# Binder design against a DUF3820 family protein from Desulfobacteraceae bacterium

Target, DUF3820 family protein: MGGGDPMKMPYGKFKGQDIDKLPSGYLKWVAENFDESRGQGKAICKEADEEYQFREKTGTHFYEEMP

Starting design, a 94-residue minibinder: SNAGVNLSKSEKKKAFEIAVNIMSDEKKRASKLADKIKDKKLASKIKNRISYLKMLAVRKAKAAIKKSDLSLAANIVRDFIKTIERIFAKVLAQ

Predicted complex (target, then binder):
């Protein structure tokens, strides 16, 4: 199955956080810059870009960082 | 702005309840609007995002009220309402 649960960040500032819970600024950075050569990096970049585009279309952006 | 006034514990509790009630009512209305979206997978995803946005707004409003900053708390509530309006303006125009 596996298609219903969002991927989680494997490392970095938001390690363990669902990709669809990332603030939009970091989400965009992941889509554009996350290391595609390591682990599931290509899938993470793709999912981050898809979520960012969803927020663009629907107005659901947020920029709050949780410490 | 109440910049020079410290709220009592009772006043902070009441202000927080008011803020939460306003945003909860807005989320309830938003959920009914989402039911008008033909694509039910999209409707469900919009509802989930709105629930998360409400949670973030509630946390921000609580922090503002803890600092006795009712003006900021009111702005946070207003911004949540405006965000919901923007979402449905975009989604229902399609």
């Amino acid at each position: 199955m596996g298609g219903g649960d969002p991927m989680k960040m494997p490392y970095g500032k938001f390690k363990g956080q669902d990709i669809d819970k990332l603030p939009s600024g970091y989400l965009k950075w992941v889509a554009e810059n996350f290391d595609e050569s390591r682990g599931q990096g290509k899938a993470i970049c793709k999912e981050a870009d898809e979520e960012y585009q969803f927020r663009e279309k629907t107005g659901t952006h947020f920029y709050e960082e949780m410490p | 702005s109440n910049a020079g006034v410290n709220l009592s514990k009772s006043e902070k509790k009441k202000a927080f309840e008011i803020a939460v009630n306003i945003m909860s009512d807005e989320k309830k209305r938003a959920s009914k609007l989402a039911d008008k979206i033909k694509d039910k997978k999209l409707a469900s995803k919009i509802k989930n995002r709105i629930s998360y946005l409400k949670m973030l707004a509630v946390r921000k409003a609580k922090a503002a009220i803890k600092k006795s900053d009712l003006s900021l708390a009111a702005n946070i509530v207003r911004d949540f309402i405006k965000t919901i309006e923007r979402i449905f303006a975009k989604v229902l125009a399609q």

All structures and binding outcomes here are computed estimates, and none has been tested by experiment.

## R49G and Y52N

The first mutant carries R49G and Y52N, both on the binder's helix 2, and is strongly disfavored by the calculation. In the starting design, Arg49 forms salt bridges with the target's Asp20 and Glu51 and rests against Thr60, while Tyr52 covers Lys21 and Phe62. The mutant has no reliably placed interface. A likely reason is that glycine has no side chain to offer the acidic pair, and asparagine is smaller and more polar than tyrosine beside Phe62. The starting design remains the current lead.

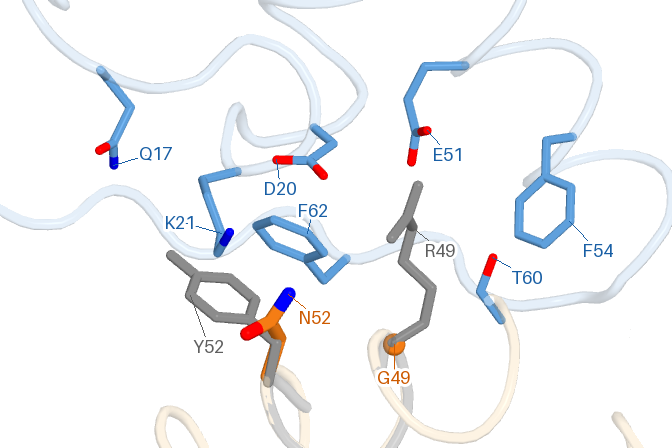
Close-up of R49G and Y52N laid onto the earlier design's pose, with old side chains in gray, new ones in orange and the target's Asp20, Lys21, Glu51, Thr60 and Phe62 among the residues in blue. Here and below, any dashes link polar atoms that lie close in one sampled model; some don't hold up in repeat predictions, and the text doesn't count them.

## L42I and I46M

L42I and I46M exchange one hydrophobic side chain for another on helix 2. The mutant is predicted to bind much worse than the current lead, which stays in place. Leu42 packs against the target's Phe54, and Ile46 touches both Phe54 and Thr58. After the mutations, the model no longer settles on a trustworthy position for either residue. Because hydrophobicity is largely kept, side-chain shape may matter here, but the contacts don't settle the point.

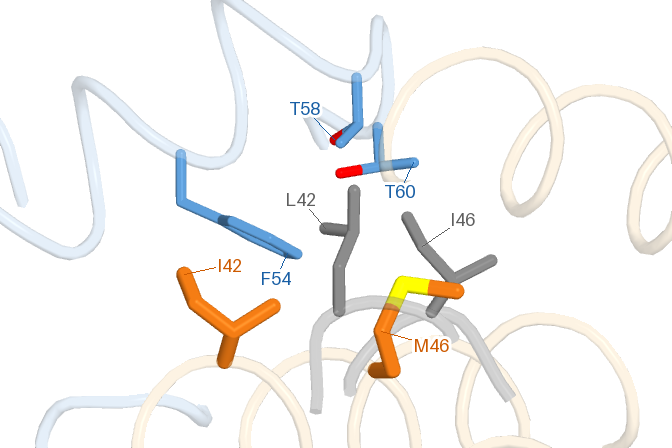
Close-up of L42I and I46M with the target's Phe54, Thr58 and Thr60.

## K45I and R59F

Here two positively charged helix 2 residues become hydrophobic, through K45I and R59F. The calculation strongly disfavors the mutant, and the starting design is kept. Lys45 lies against the target's Phe54, and Arg59 against Met66, near the other end of the contact surface. Neither replacement has a dependable placement. Isoleucine and phenylalanine could in principle pack on these hydrophobic neighbors, so the contacts don't explain the loss.

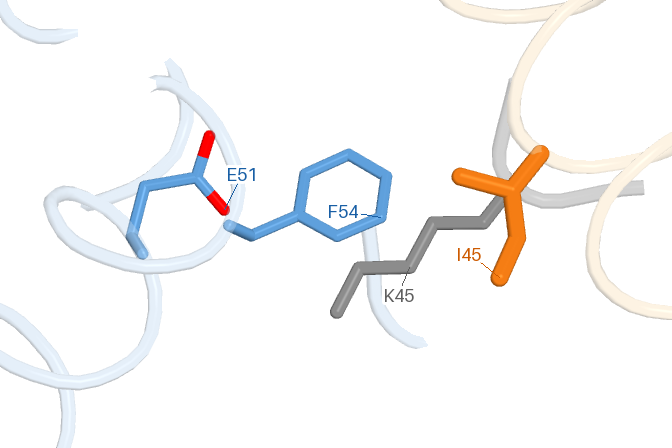
Close-up of K45I with the target's Glu51 and Phe54.

## L53E and R59K

L53E puts a negative charge on helix 2, while R59K keeps a positive one. Predicted binding is much worse, and the current lead is unchanged. Leu53 sits on the target's Phe62 and Arg59 on Met66; with both mutations present, neither contact can be modelled with confidence. The charged glutamate is probably a poor partner for the aromatic Phe62, though the paired design doesn't prove that L53E alone is responsible.

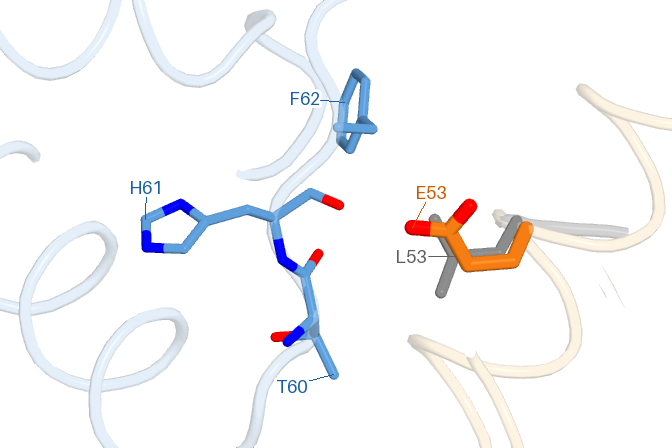
Close-up of L53E laid onto the earlier design's pose, with the target's Thr60, His61 and Phe62.

## I46F and I87Q

This mutant combines I46F on helix 2 with I87Q on helix 3. It is predicted to bind much worse, so the starting design is still the one to build on. Ile46 contacts the target's Phe54 and Thr58, while Ile87 packs on Gly59 and Thr60. Both contact sets lose their well-defined placement. Phenylalanine may be too large for position 46, and glutamine swaps a hydrophobic surface for a polar one at 87; either could contribute.

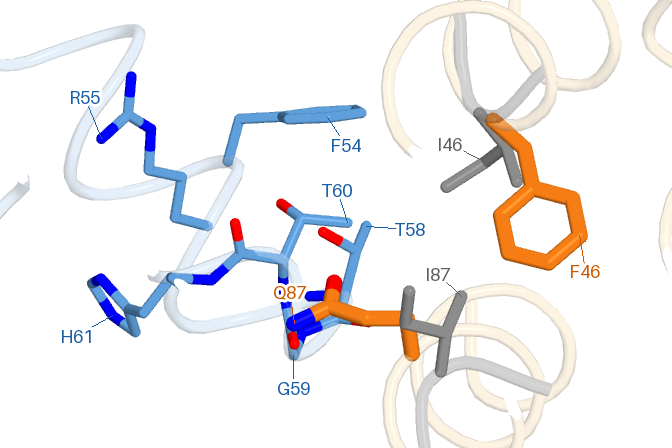
Close-up of I46F and I87Q laid onto the earlier design's pose, with the target's Phe54, Thr58, Gly59 and Thr60 among the residues drawn.

## L42F and L53F

L42F and L53F place two aromatic rings on helix 2. The mutant is disfavored by the calculation, by a plain rather than a large margin, and is not carried forward. Phe42 keeps the contact with the target's Phe54 and adds Thr58; Phe53 keeps Phe62 and adds Thr60. Elsewhere, the binder's Arg49 loses its packing and salt bridge with Asp20 and comes close to the target's Arg55, which has the same charge. That disturbance may outweigh the added aromatic contact.

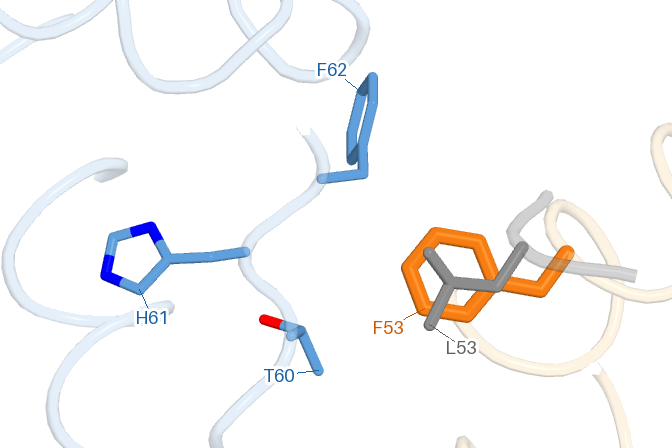
Close-up of L53F with the target's Thr60, His61 and Phe62.

## L53Y and I87M

With L53Y on helix 2 and I87M on helix 3, predicted binding falls far below that of the current lead, which is retained. Leu53 had been in contact with the target's Phe62, and Ile87 with Gly59 and Thr60. The mutant gives no dependable view of either site. Tyrosine is larger than leucine and adds a hydroxyl, which may not suit position 53, but I87M changes at the same time and could share the blame.

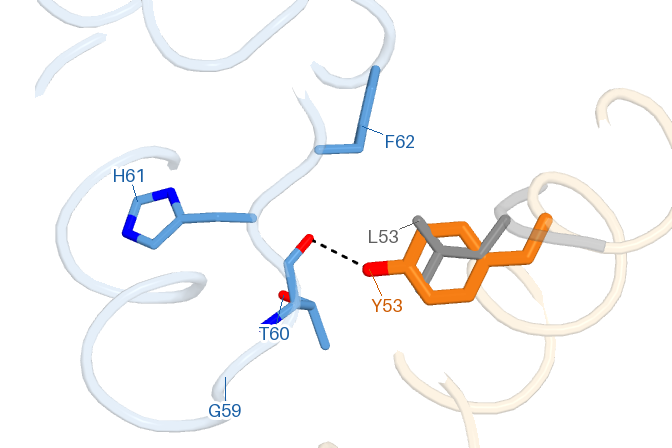
Close-up of L53Y with the target's Gly59, Thr60, His61 and Phe62.

## R49I and K90H

R49I on helix 2 and K90H on helix 3 are strongly disfavored together, and the starting design stays the current lead. Arg49 bridges to the target's Asp20 and Glu51. Lys90 packs on Thr58, and its side chain hydrogen-bonds to the backbone of Glu56. None of this is reliably reproduced in the mutant. Isoleucine has no charge with which to answer the two acidic residues, a probable part of the loss; the contribution of K90H is unresolved.

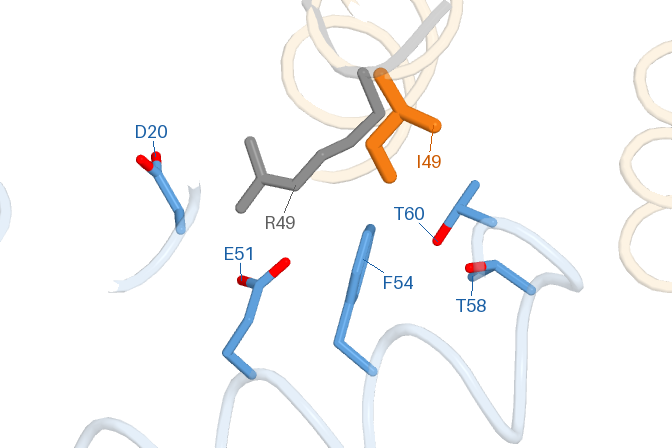
Close-up of R49I laid onto the earlier design's pose, with the target's Asp20, Glu51, Phe54, Thr58 and Thr60.

## L56F and R86Y

The next mutant pairs L56F on helix 2 with R86Y on helix 3, and is predicted to bind much worse. The lead does not change. Leu56 packs on the target's Phe62, whereas Arg86 has no steady target contact to lose. Phe56 and Tyr86 both lack a confident placement. An aromatic side chain at 56 might be expected to suit Phe62, so the contacts offer no clear explanation.

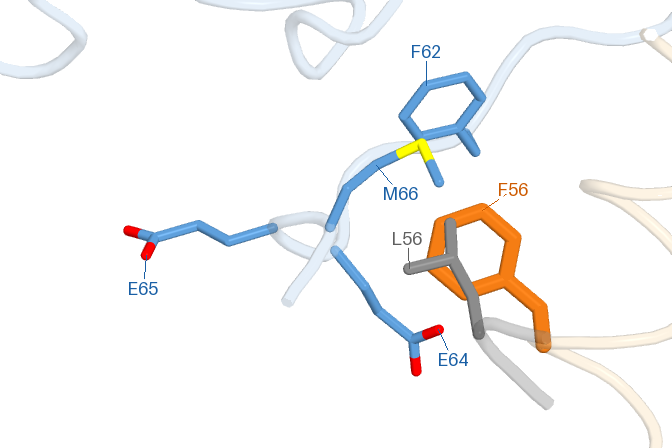
Close-up of L56F with the target's Phe62, Glu64, Glu65 and Met66.

## R49A and V91Q

R49A shortens a helix 2 side chain, and V91Q makes a helix 3 position polar. The calculation strongly disfavors the mutant, leaving the starting design in the lead. Ala49 still touches the target's Thr60 but loses Asp20 and both salt bridges. Gln91 keeps only a marginal contact with Thr58, where Val91 had packed. Leu53 gains Thr60, apparently too little to compensate. The lost charge pairing is a likely contributor, although V91Q is not tested separately.

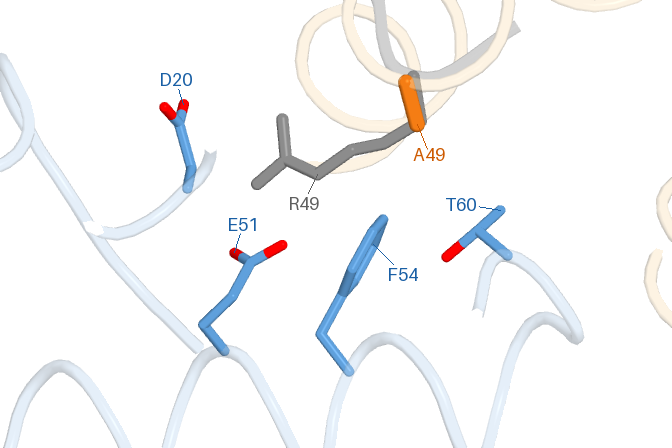
Close-up of R49A with the target's Asp20, Glu51, Phe54 and Thr60.

## I46A and K90R

I46A trims helix 2 while K90R keeps a positive charge on helix 3. This combination, too, is predicted to bind much worse and is set aside. Ile46 had filled space against the target's Phe54 and Thr58; Lys90 had packed on Thr58 and hydrogen-bonded to the backbone of Glu56. Neither new residue is placed with certainty. Alanine offers less hydrophobic surface, a plausible cause, but K90R cannot be cleared.

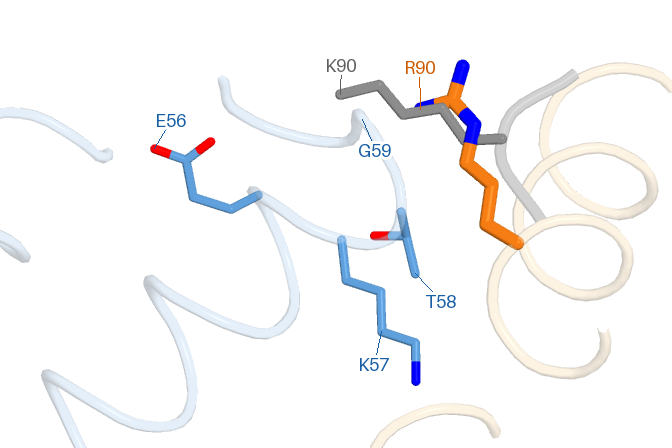
Close-up of K90R with the target's Glu56, Lys57, Thr58 and Gly59.

## I46A and I87V

I46A returns, now with I87V on helix 3. Predicted binding is again much worse, and the current lead is still the starting design. The contacts at stake are those of Ile46 with the target's Phe54 and Thr58, and of Ile87 with Gly59 and Thr60. No firm interface emerges at either position. Both mutations remove hydrophobic bulk, more at 46 than at 87, which may leave this part of the target poorly covered.

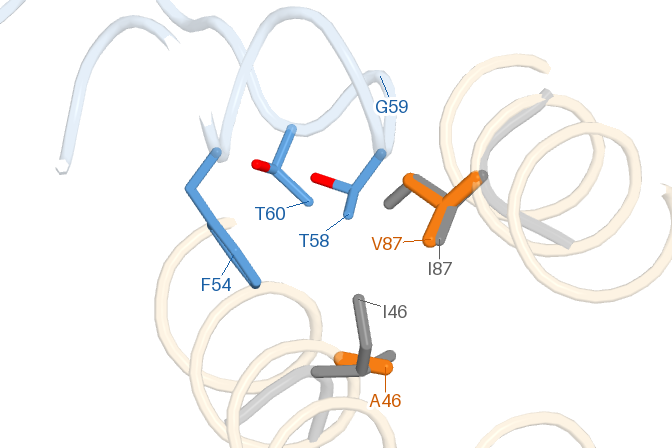
Close-up of I46A and I87V laid onto the earlier design's pose, with the target's Phe54, Thr58, Gly59 and Thr60.

## Y52M and R59K

Y52M and R59K, both on helix 2, are favored by the calculation, and the mutant becomes the current lead. Met52 keeps the target's Lys21 and Phe62 and adds Met66, while Lys59 packs on Pro67 where Arg59 had packed on Met66. Leu56 gains Glu64, and Arg49 loses its packing on Asp20 but not its salt bridge. Methionine's flexible hydrophobic chain may suit this mixed surface. R59K also occurred in the disfavored pair with L53E, so it is evidently tolerable in at least one setting.

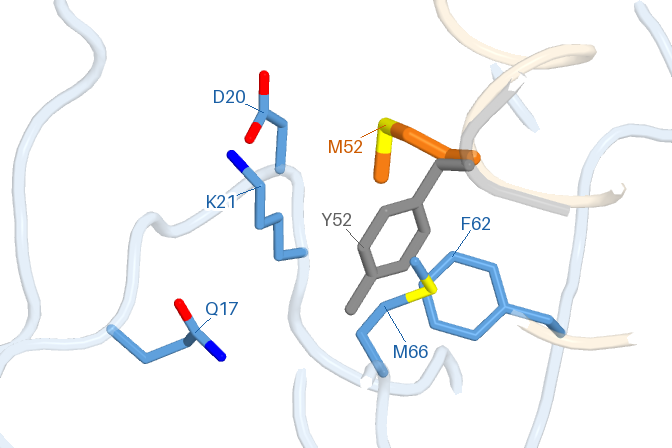
Close-up of Y52M with the target's Gln17, Asp20, Lys21, Phe62 and Met66.

## R49K and K90E

Built on the new lead, R49K preserves a positive charge on helix 2, and K90E reverses one on helix 3. The mutant is predicted to bind much worse, so Y52M and R59K remain the latest mutations carried forward. Arg49 had its salt bridges to the target's Asp20 and Glu51; Lys90 had the hydrogen bond to the backbone of Glu56 and packing on Thr58 and Gly59. Neither site is modelled with confidence afterward. Charge alone does not explain a loss at 49, while the reversal at 90 may be harmful.

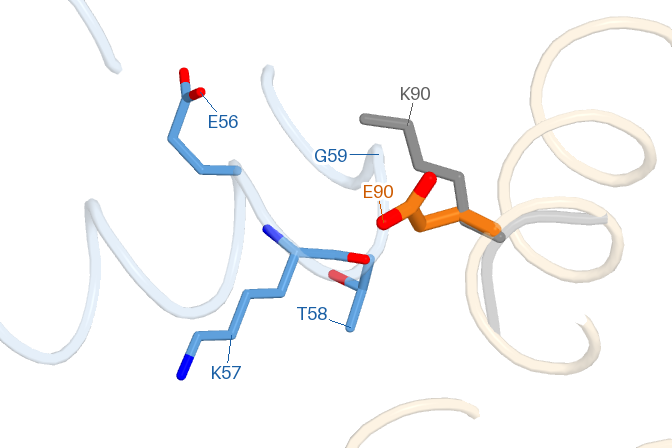
Close-up of K90E laid onto the earlier design's pose, with the target's Glu56, Lys57, Thr58 and Gly59.

## L42Y and K60H

L42Y and K60H, on helix 2, are predicted to bind better, and together they form the new current lead. Tyr42 keeps the target's Phe54 and reaches Thr58. His60 replaces a salt bridge to Glu64 with a hydrogen bond to the same residue. Arg49 regains packing on Asp20 and adds Phe54, and Leu56 adds Met66, while Lys90 loses Thr58. Tyrosine's aromatic ring plausibly suits Phe54, but the gain belongs to the pair.

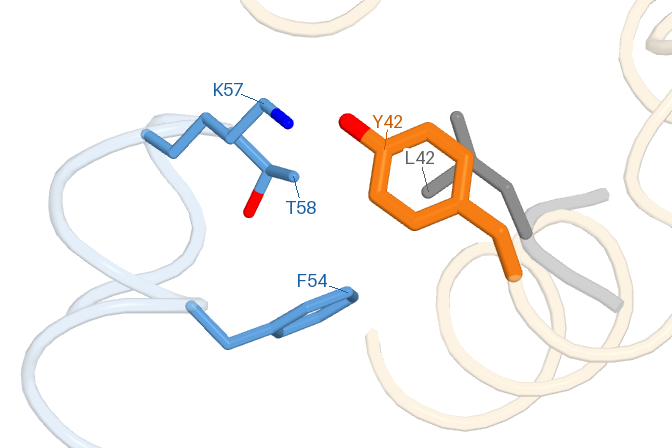
Close-up of L42Y with the target's Phe54, Lys57 and Thr58.

## R49E and I87T

R49E reverses the charge on helix 2, and I87T makes helix 3 more polar. The calculation strongly disfavors this mutant, and the lead with Tyr42 and His60 is kept. Arg49 bridges to the target's Asp20 and Glu51, despite lying near the like-charged Arg55, and Ile87 packs on Thr60. Those interactions have no reliable counterpart in the mutant. Glutamate would probably repel the acidic pair, and the smaller, more polar threonine may add to the loss.

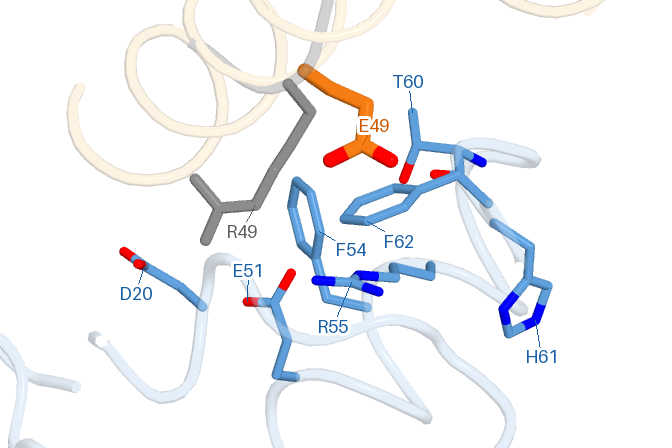
Close-up of R49E laid onto the earlier design's pose, with the target's Asp20, Glu51, Phe54, Arg55 and Thr60 among the residues drawn.

## L56Y and I76L

L56Y on helix 2 and I76L on helix 3 give a mutant predicted to bind better than the current lead, which it replaces. Tyr56 keeps the target's Phe62 and Glu64 and trades Met66 for Tyr63. Leu76 packs on Met66 and Pro67, where Ile76 had no steady contact. His60 now touches Met66 and hydrogen-bonds to the backbone of Glu64, and Ile87 regains Gly59. In exchange, Arg49 loses Phe54, and Met52 and Met55 lose Met66. The new hydrophobic contact at 76 may help, but the two mutations are not separated.

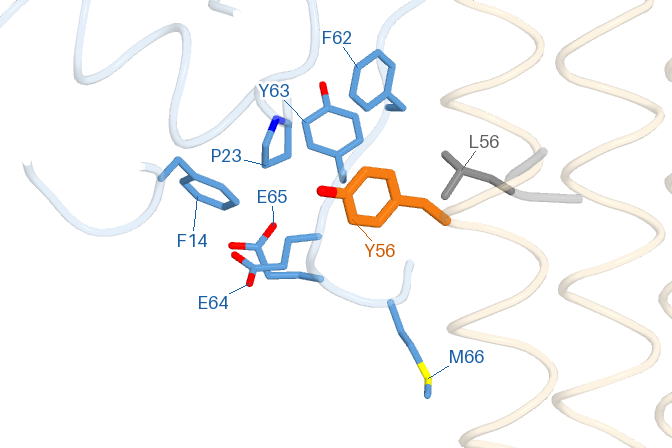
Close-up of L56Y with the target's Phe62, Tyr63, Glu64, Glu65 and Met66 among the residues drawn.

## The final design

The best design overall is this last mutant, which carries L42Y, Y52M, L56Y, R59K, K60H and I76L. It is predicted to bind far better than the starting design, with a confidently modelled interface.

Final design: SNAGVNLSKSEKKKAFEIAVNIMSDEKKRASKLADKIKDKKYASKIKNRISMLKMYAVKHAKAAIKKSDLSLAANLVRDFIKTIERIFAKVLAQ

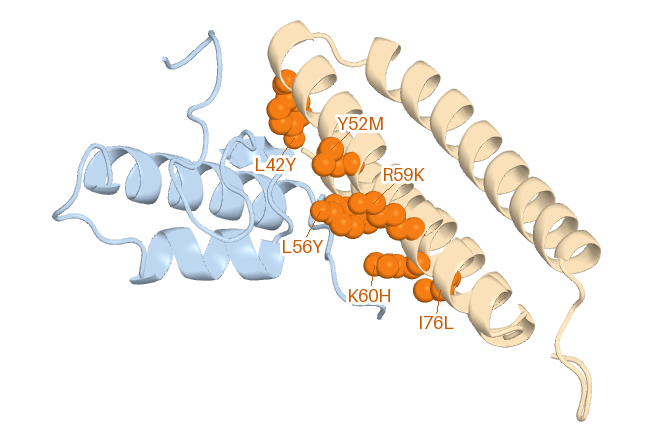
The whole final complex, with the target in pale blue, the binder in pale orange and the side chains that differ from the start as orange spheres.

## What this target wants from a binder

The predictions favor a hydrophobic face on helix 2, supported by helix 3. Around the target's Phe54 and Thr58, Ile46 is best left alone: alanine, methionine and phenylalanine all appear in strongly disfavored pairs. Position 42 accepts tyrosine in a favored pair. Near Phe62, leucine is the safest choice at 53, since glutamate, phenylalanine and tyrosine all accompany losses. Methionine at 52 and tyrosine at 56 belong to favored pairs, but phenylalanine at 56 does not.

Arginine at 49 faces the target's acidic Asp20 and Glu51. Every replacement tried there, including lysine, comes with a large predicted loss, so a positive charge by itself may not be enough.

On helix 3, Ile87 and Lys90 are also best kept, as each change tried there falls in a strongly disfavored pair. Val91 has only one such test. Leucine at 76 is a promising way to reach Met66 and Pro67, and histidine at 60 can engage Glu64.

What to avoid, on these predictions, is an acidic residue at 49, 53 or 90, or lost hydrophobic bulk at 46. Since every mutant changes two positions, these are lessons about combinations, and single mutations would be needed to assign each effect.